# Sequence changes in a nanobody against the cell division protein ZapA

The target is the cell division protein ZapA from a Bacillota bacterium, and the binder is a nanobody.

Target sequence: MGEDRNKVNVRIFGEEYTLKGRANPEYIKEIAHYVDAIMQEIKERNPKLASTQVAVLAAVNIADLYFTSRWNEKGWAAREKGDDKPEGGEE

Starting nanobody sequence: QVKLEESGGGSVQAGGSLRLSCAASGHISRADPMGWFRQVPGKEREGVARILLLLDRTWYADSVRDRFTISQDNAKNTVYLQMNSLKLEDTAIYYCTLEKIPVSFSLERRIVWGQGTQVTVSS

All structures and outcomes below are computed, and no effect has been checked by experiment. Residues are numbered sequentially along each chain as shown, not by an antibody scheme.

## Aspartate 32 to tyrosine

The parent, meaning the best-ranked design so far, is here the starting nanobody. Its Asp32 lies in CDR1 close to the target's Glu41, so two negative charges face each other. The mutation replaces that acid with a neutral aromatic side chain. The design ranks worse than the parent, which is kept. Tyr32 has no reliably modelled position, so the contacts do not explain why removing a like-charge pair fails to help.

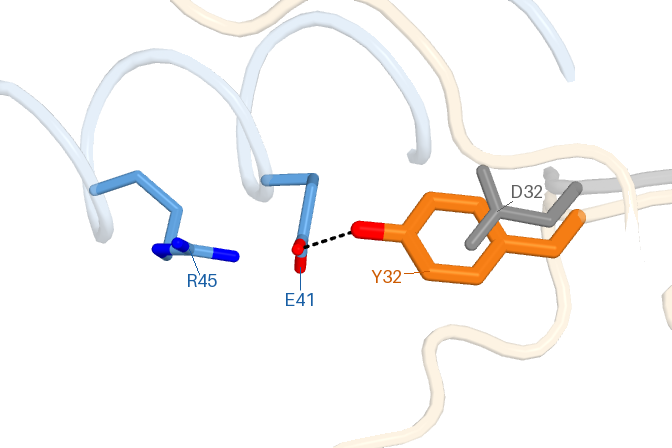
Close-up of aspartate 32 to tyrosine near target Glu41 and Arg45, with the old side chain in gray, the new one in orange and the target in blue. Only one of the repeated predictions is pictured each time, with dashes for its possible hydrogen bonds; the text goes by what most predictions agree on, which may be fewer bonds.

## Aspartate 32 to tyrosine with proline 102 to isoleucine

The tyrosine mutation returns, joined by one in CDR3. In the parent, Pro102 makes a hydrogen bond through its backbone to target Asn61, while Asp32 still faces Glu41. This pair comes out far ahead in the prediction, and both mutations are carried forward. Tyr32 now hydrogen-bonds to Glu41 and lies against it, and Ile102 keeps the backbone bond to Asn61. Since Tyr32 alone ranks worse, the gain depends on Ile102, by itself or in partnership. Losing proline's rigid ring may let the loop settle better, though this is an inference.

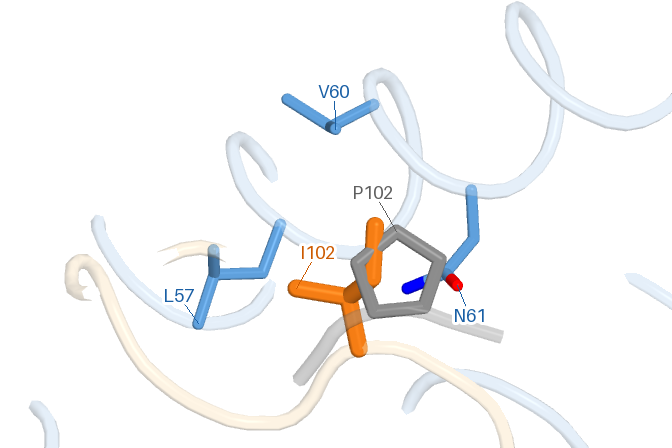
Close-up of proline 102 to isoleucine beside target Leu57, Val60 and Asn61.

## Tyrosine 32 to histidine, arginine 50 to proline, phenylalanine 105 to tyrosine

In the new parent, Tyr32 bonds to target Glu41. Arg50, in CDR2, hydrogen-bonds to target Thr68 but sits near the like charge of Arg79. Phe105, in CDR3, rests among target Leu49, Gln53, Val56 and Leu57. With all three changed, predicted affinity decreases sharply, and the parent stays. None of the new side chains is placed with confidence. One plausible factor is the hydroxyl that tyrosine would bring to a largely nonpolar site, but the three effects cannot be separated.

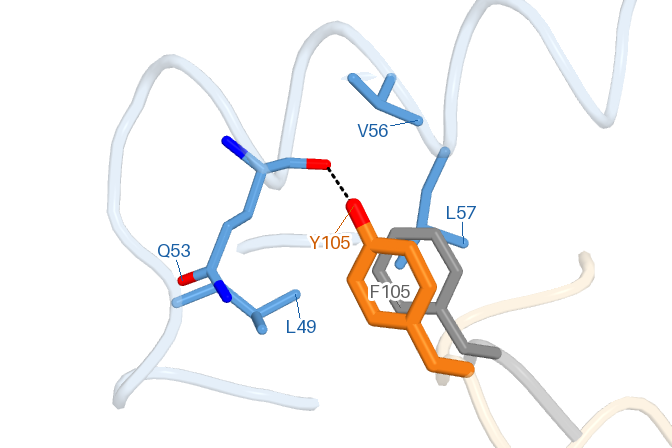
Close-up of phenylalanine 105 to tyrosine among target Leu49, Gln53, Val56 and Leu57.

## Tryptophan 59 to threonine, isoleucine 101 to tyrosine, phenylalanine 105 to leucine

Trp59, in CDR2, both hydrogen-bonds to target Ser69 and lies against it. Ile101, in CDR3, touches target Glu41, and Phe105 fills the same largely nonpolar site as before. The triple mutant is predicted to bind much more weakly, so nothing is carried forward. Again the model gives no trustworthy position for any of the replacements. Threonine is far smaller than tryptophan and may leave surface uncovered, but the blame cannot be assigned to one mutation.

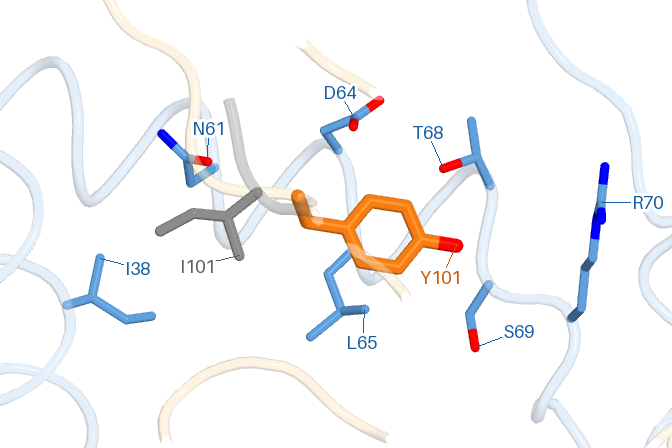
Close-up of isoleucine 101 to tyrosine, with target residues including Ile38, Asn61, Asp64 and Leu65.

## Tyrosine 32 to histidine with phenylalanine 105 to proline

This design changes two side chains with defined roles in the parent: Tyr32, bonded to target Glu41, and Phe105, set against target Leu49, Gln53, Val56 and Leu57. It ranks far worse, and the parent is retained. Neither new residue settles into a dependable position. Proline lacks the aromatic ring that covers the nonpolar target side chains, which is a likely contributor, although histidine 32 may share in the loss.

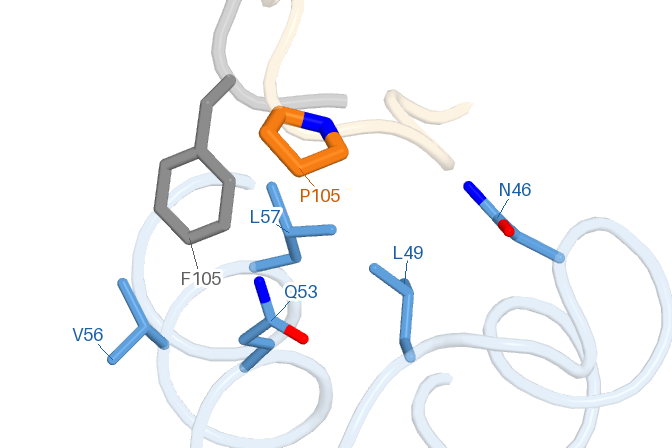
Close-up of phenylalanine 105 to proline near target Asn46, Leu49, Gln53, Val56 and Leu57.

## Tyrosine 32 to histidine with phenylalanine 105 to threonine

The same two positions change, this time with threonine at 105. The parent contacts at stake are again the bond from Tyr32 to target Glu41 and the nonpolar contacts of Phe105. Predicted affinity falls steeply once more, and the parent is unchanged. The model is unsure where both replacements sit. Threonine is smaller and more polar than phenylalanine, so it probably suits this site poorly, with the same caveat about histidine 32.

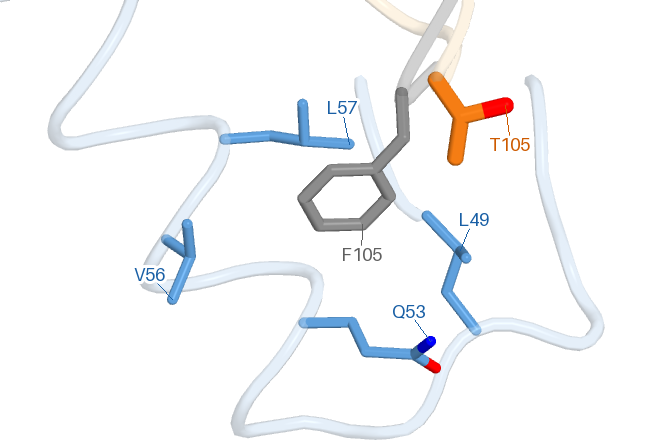
Close-up of phenylalanine 105 to threonine near target Leu49, Gln53, Val56 and Leu57.

## Serine 29 to glutamine, glutamate 99 to leucine, isoleucine 101 to proline

Ser29 in CDR1 and Ile101 in CDR3 both touch target Glu41, while Glu99 in CDR3 forms a salt bridge with target Arg79. Together, the three mutations leave the design behind the parent, which remains in place. Gln29 still reaches Glu41, but Leu99 only grazes Leu65 and Trp76, and Pro101 has little more than a glancing contact with Asn61. Elsewhere, binder His27 loses its hydrogen bond to Arg45 and Phe105 its contact with Leu49, while Arg50 gains one with Ser69. An uncharged leucine cannot keep the salt bridge, which may account for part of the decline.

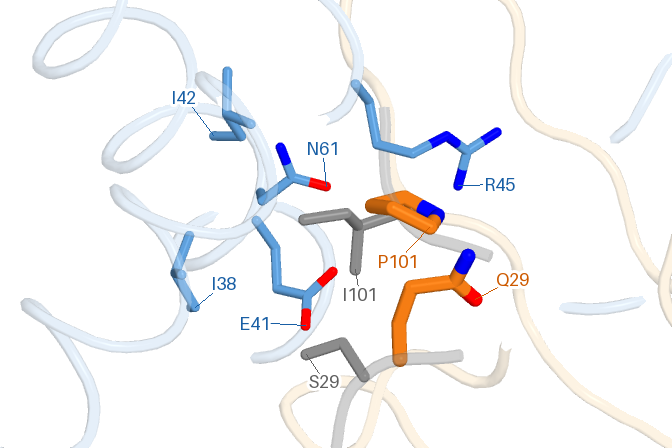
Close-up of serine 29 to glutamine and isoleucine 101 to proline, with target Ile38, Glu41, Ile42, Arg45 and Asn61.

## Leucine 52 to isoleucine, isoleucine 102 to valine, leucine 107 to serine

Leu52, in CDR2, lies against target Tyr34. In CDR3, Ile102 holds its backbone bond to Asn61, and Leu107 makes marginal contact with Leu57 and Val60. This design is predicted to bind more weakly than the parent, and its mutations are dropped. Ile52 keeps Tyr34 and adds Leu65, Val102 keeps the backbone bond, and Ser107 has no lasting contact. Ala31 also gains contacts with Tyr34, and Trp59 one with Glu73. The added contacts do not explain the decline; a modest loss of nonpolar bulk at 102 and 107 is one possible reason.

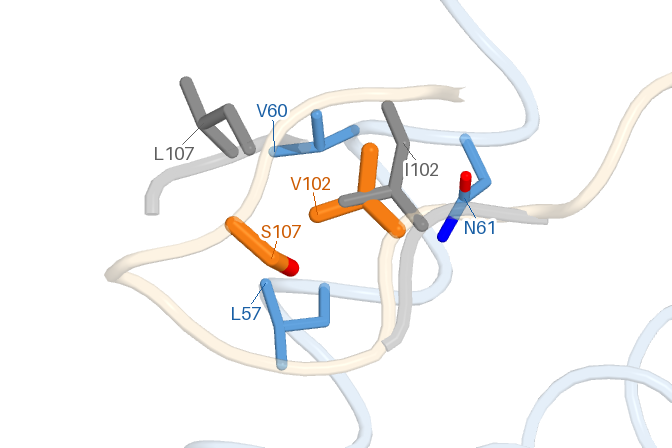
Close-up of isoleucine 102 to valine and leucine 107 to serine near target Leu57, Val60 and Asn61.

## Isoleucine 102 to phenylalanine, phenylalanine 105 to leucine, arginine 110 to tyrosine

All three positions are in CDR3. Ile102 bonds to target Asn61 through its backbone, Phe105 occupies its nonpolar site, and Arg110 comes only loosely near target Asp84. The outcome is essentially level with the parent, which is kept. Phe102 retains the backbone bond and spreads over Val60, Asn61 and Asp64, and Tyr110 meets Pro86 and Glu87. Leu105, however, keeps only Leu57, and His27 loses its bond to Arg45. The aromatic contacts gained at 102 and 110 may offset those lost at 105.

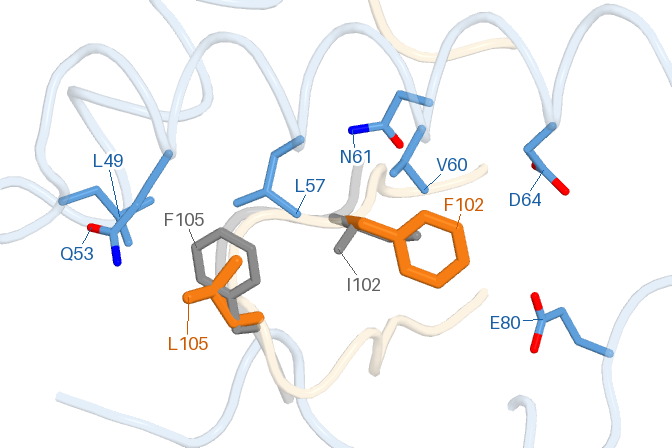
Close-up of isoleucine 102 to phenylalanine and phenylalanine 105 to leucine, with target residues including Leu49, Gln53, Leu57, Val60 and Asn61.

## Proline 33 to isoleucine, glutamate 108 to histidine, arginine 110 to aspartate

In the parent, neither Pro33 in CDR1 nor Glu108 in CDR3 has a steady target contact, and Arg110 only skirts Asp84. With these three mutations the design ranks better, and all of them are carried forward. His108 now lies against Pro86, Ile33 brushes Leu65, and Asp110 sits near the like charge of Glu91. His27 gains a hydrogen bond to Glu41, and Ala31 gains contacts with Ala37 and Ile38, while Phe105 gives up Leu49. The histidine ring against Pro86 may help; the like charge at 110 is unlikely to, but the mutations are not tested apart.

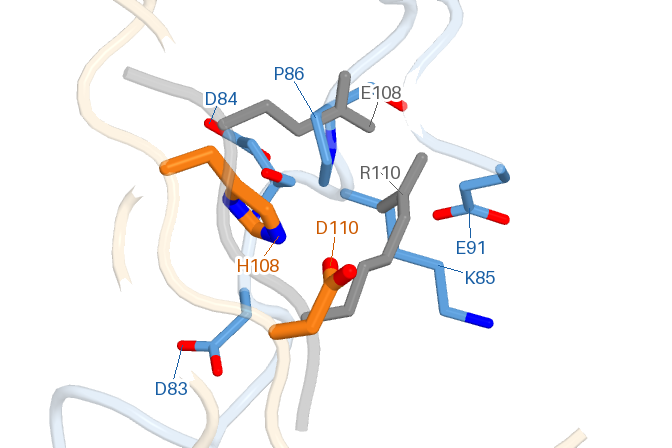
Close-up of glutamate 108 to histidine and arginine 110 to aspartate, with target Asp83, Asp84, Lys85, Pro86 and Glu91.

## Leucine 54 to tyrosine with arginine 57 to glycine

Both positions belong to CDR2. Leu54 rests on target His33 and Tyr34, and Arg57 forms a salt bridge with target Glu30. The double mutant falls behind in the prediction, so the parent stands. Tyr54 touches the same two residues as leucine did, but Gly57 makes no steady contact. Around Glu41, Ser29 gains a hydrogen bond while His27 loses its own. The simplest reading is that glycine, having no side chain, gives up the salt bridge to Glu30, though a cost from Tyr54 is not excluded.

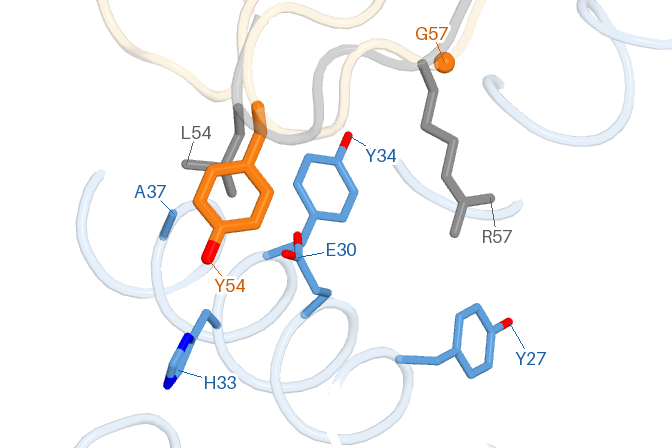
Close-up of leucine 54 to tyrosine and arginine 57 to glycine, with target Tyr27, Glu30, His33, Tyr34 and Ala37.

## Serine 104 to glycine

Ser104, in CDR3, has only light contact with target Asn46 and Leu57. Its replacement by glycine leaves predicted affinity about the same, and the parent is retained. Gly104 has the same faint contacts, although the modelled binding pose shifts. The serine side chain probably contributes little here.

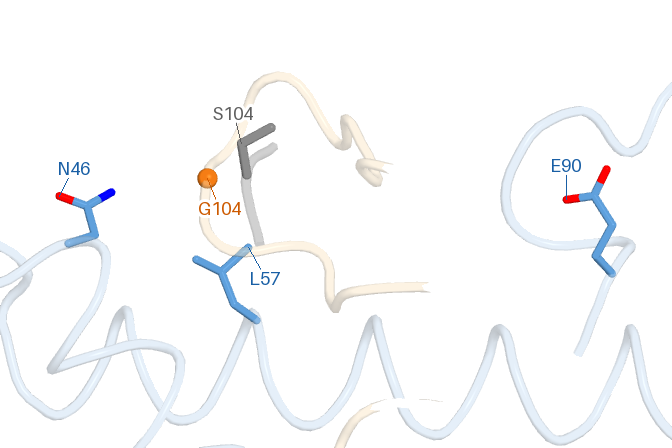
Close-up of serine 104 to glycine near target Asn46, Leu57 and Glu90.

## Arginine 50 to tyrosine

Arg50 lies against target Trp76 in the parent. The tyrosine mutant is predicted to bind about as tightly, and it is not carried forward. Tyr50 keeps the contact with Trp76, but the pose shifts and Trp59 loses its contacts with Leu65 and Ser69. Aromatic tyrosine may replace arginine adequately against tryptophan, with the losses at Trp59 cancelling any benefit.

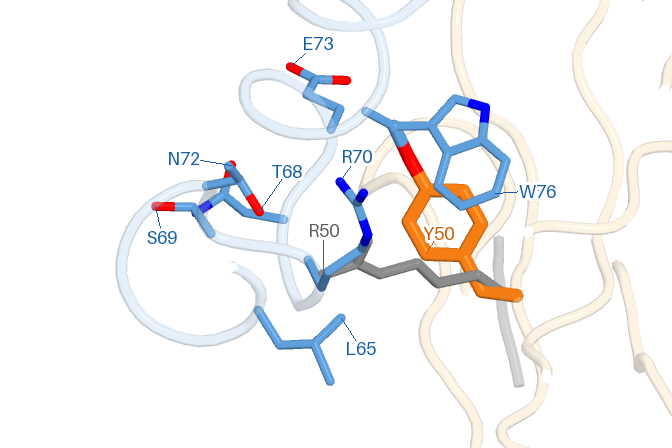
Close-up of arginine 50 to tyrosine, with target residues including Leu65, Thr68, Ser69, Glu73 and Trp76.

## Isoleucine 101 to leucine

Ile101 touches target Ile38, Glu41 and Ile42 from CDR3. Leucine has the same size and nonpolar character but branches differently. Predicted affinity increases, and Leu101 joins the parent. It keeps Ile38 and Glu41 and exchanges Ile42 for Asn61. Leucine's shape may fit this spot better, but so small a change in contacts does not settle the matter.

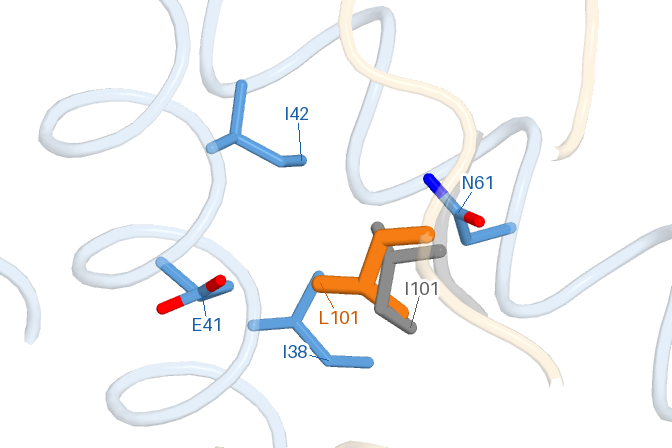
Close-up of isoleucine 101 to leucine, with target Ile38, Glu41, Ile42 and Asn61.

## Leucine 52 to tryptophan, isoleucine 102 to asparagine, phenylalanine 105 to histidine

Leu52 rests on target Tyr34, Ile102 makes its backbone bond to Asn61, and Phe105 contacts Gln53, Val56 and Leu57. Changing all three makes the design rank far worse, and the parent remains. Trp52 still meets Tyr34 and Asn102 still bonds through its backbone, yet His105 has no steady contact. The pose also shifts: Arg50 loses its hydrogen bond to Thr68 and Trp59 its contact with Leu65, while Ile33 gains one there. Histidine is more polar than phenylalanine and probably suits the nonpolar site less well, but the mutations are not separated.

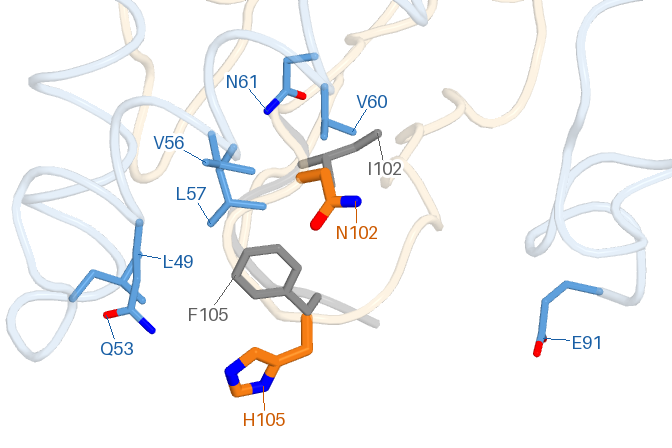
Close-up of isoleucine 102 to asparagine and phenylalanine 105 to histidine, with target residues including Leu49, Gln53, Val56, Leu57 and Asn61.

## Isoleucine 102 to alanine

This single mutation trims Ile102 while leaving a backbone able to bond to target Asn61. The design ranks worse than the parent, which is kept. Ala102 does preserve the backbone bond, and Ile33 gains contact with Leu65, but Arg109 loses its hydrogen bond to Asn61. The backbone bond is therefore not the whole contribution of this position; the larger nonpolar side chain appears to matter too.

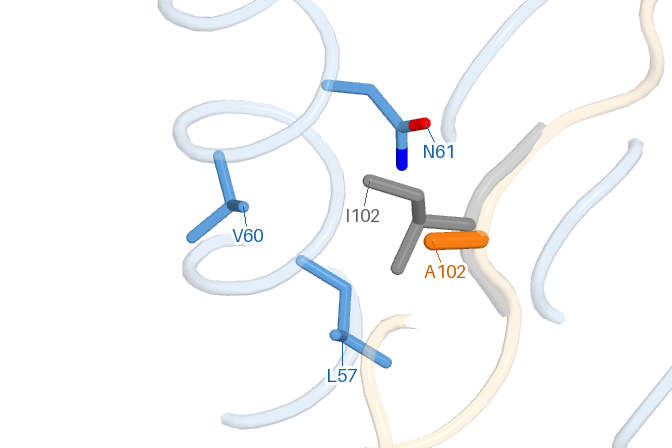
Close-up of isoleucine 102 to alanine near target Leu57, Val60 and Asn61.

## Alanine 31 to tyrosine

Ala31, in CDR1, sits against target Ala37 and Ile38. Tyrosine puts a large aromatic side chain in its place. Predicted affinity drops sharply, and the parent is left as it was. Tyr31 actually makes more contacts of its own, reaching Tyr34, Ala37, Ile38 and Glu41 and hydrogen-bonding to Glu41. In exchange, His27 loses its bond to Glu41 and its contacts with Glu41 and Arg45. The bulk of tyrosine probably displaces its neighbor.

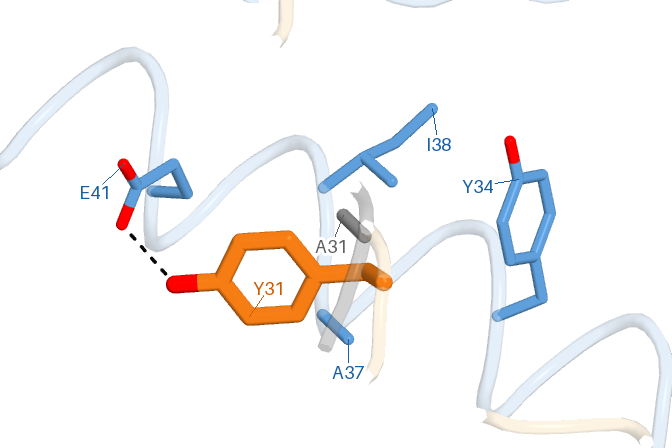
Close-up of alanine 31 to tyrosine near target Tyr34, Ala37, Ile38 and Glu41.

## The final design

The best-ranked design carries Tyr32, Ile33, Leu101, Ile102, His108 and Asp110. It is predicted to bind far more tightly than the starting nanobody, and its modelled interface is confident.

Final nanobody sequence: QVKLEESGGGSVQAGGSLRLSCAASGHISRAYIMGWFRQVPGKEREGVARILLLLDRTWYADSVRDRFTISQDNAKNTVYLQMNSLKLEDTAIYYCTLEKLIVSFSLHRDIVWGQGTQVTVSS

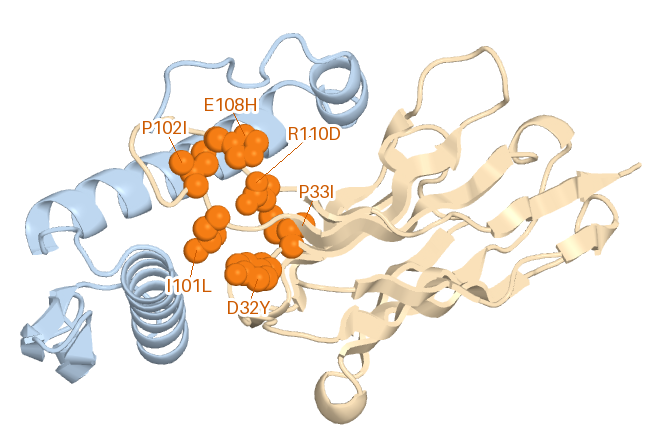
The whole final complex, with the target in pale blue, the binder in pale orange and the side chains that differ from the start as orange spheres.

## What this target wants from a binder

The predictions favor a nonpolar CDR3 tip. Position 102 wants more than its backbone bond to Asn61: isoleucine outranks alanine in a direct comparison, and phenylalanine appears tolerable in company. At 101, leucine is modestly favored over isoleucine. Position 105 faces Gln53, Val56 and Leu57, and phenylalanine is the safest choice there. Designs with tyrosine, proline, threonine or histidine at 105 all rank far worse, though always with other mutations, and leucine gives mixed results.

Around Glu41, the predictions favor neutral hydrogen-bonding groups such as Tyr32, in combination with Ile102, and His27. Ala31 should stay small, since tyrosine there costs more than its own contacts return.

Charge pairing also appears useful. Arg57 faces Glu30 and Arg109 faces Asp64; the design lacking Arg57 ranks worse, though another mutation accompanies it, and Arg109 is never varied. In CDR2, Trp59 covers Leu65, Ser69 and Trp76 and is best kept large, while position 50 accepts arginine or tyrosine. Position 104 seems free to vary between serine and glycine.

What to avoid, on these predictions, is polar or undersized replacements in the nonpolar CDR3 contacts, bulk at position 31, and the loss of side chains that pair with target charges. A longer list of contacts is not by itself a sign of tighter predicted binding.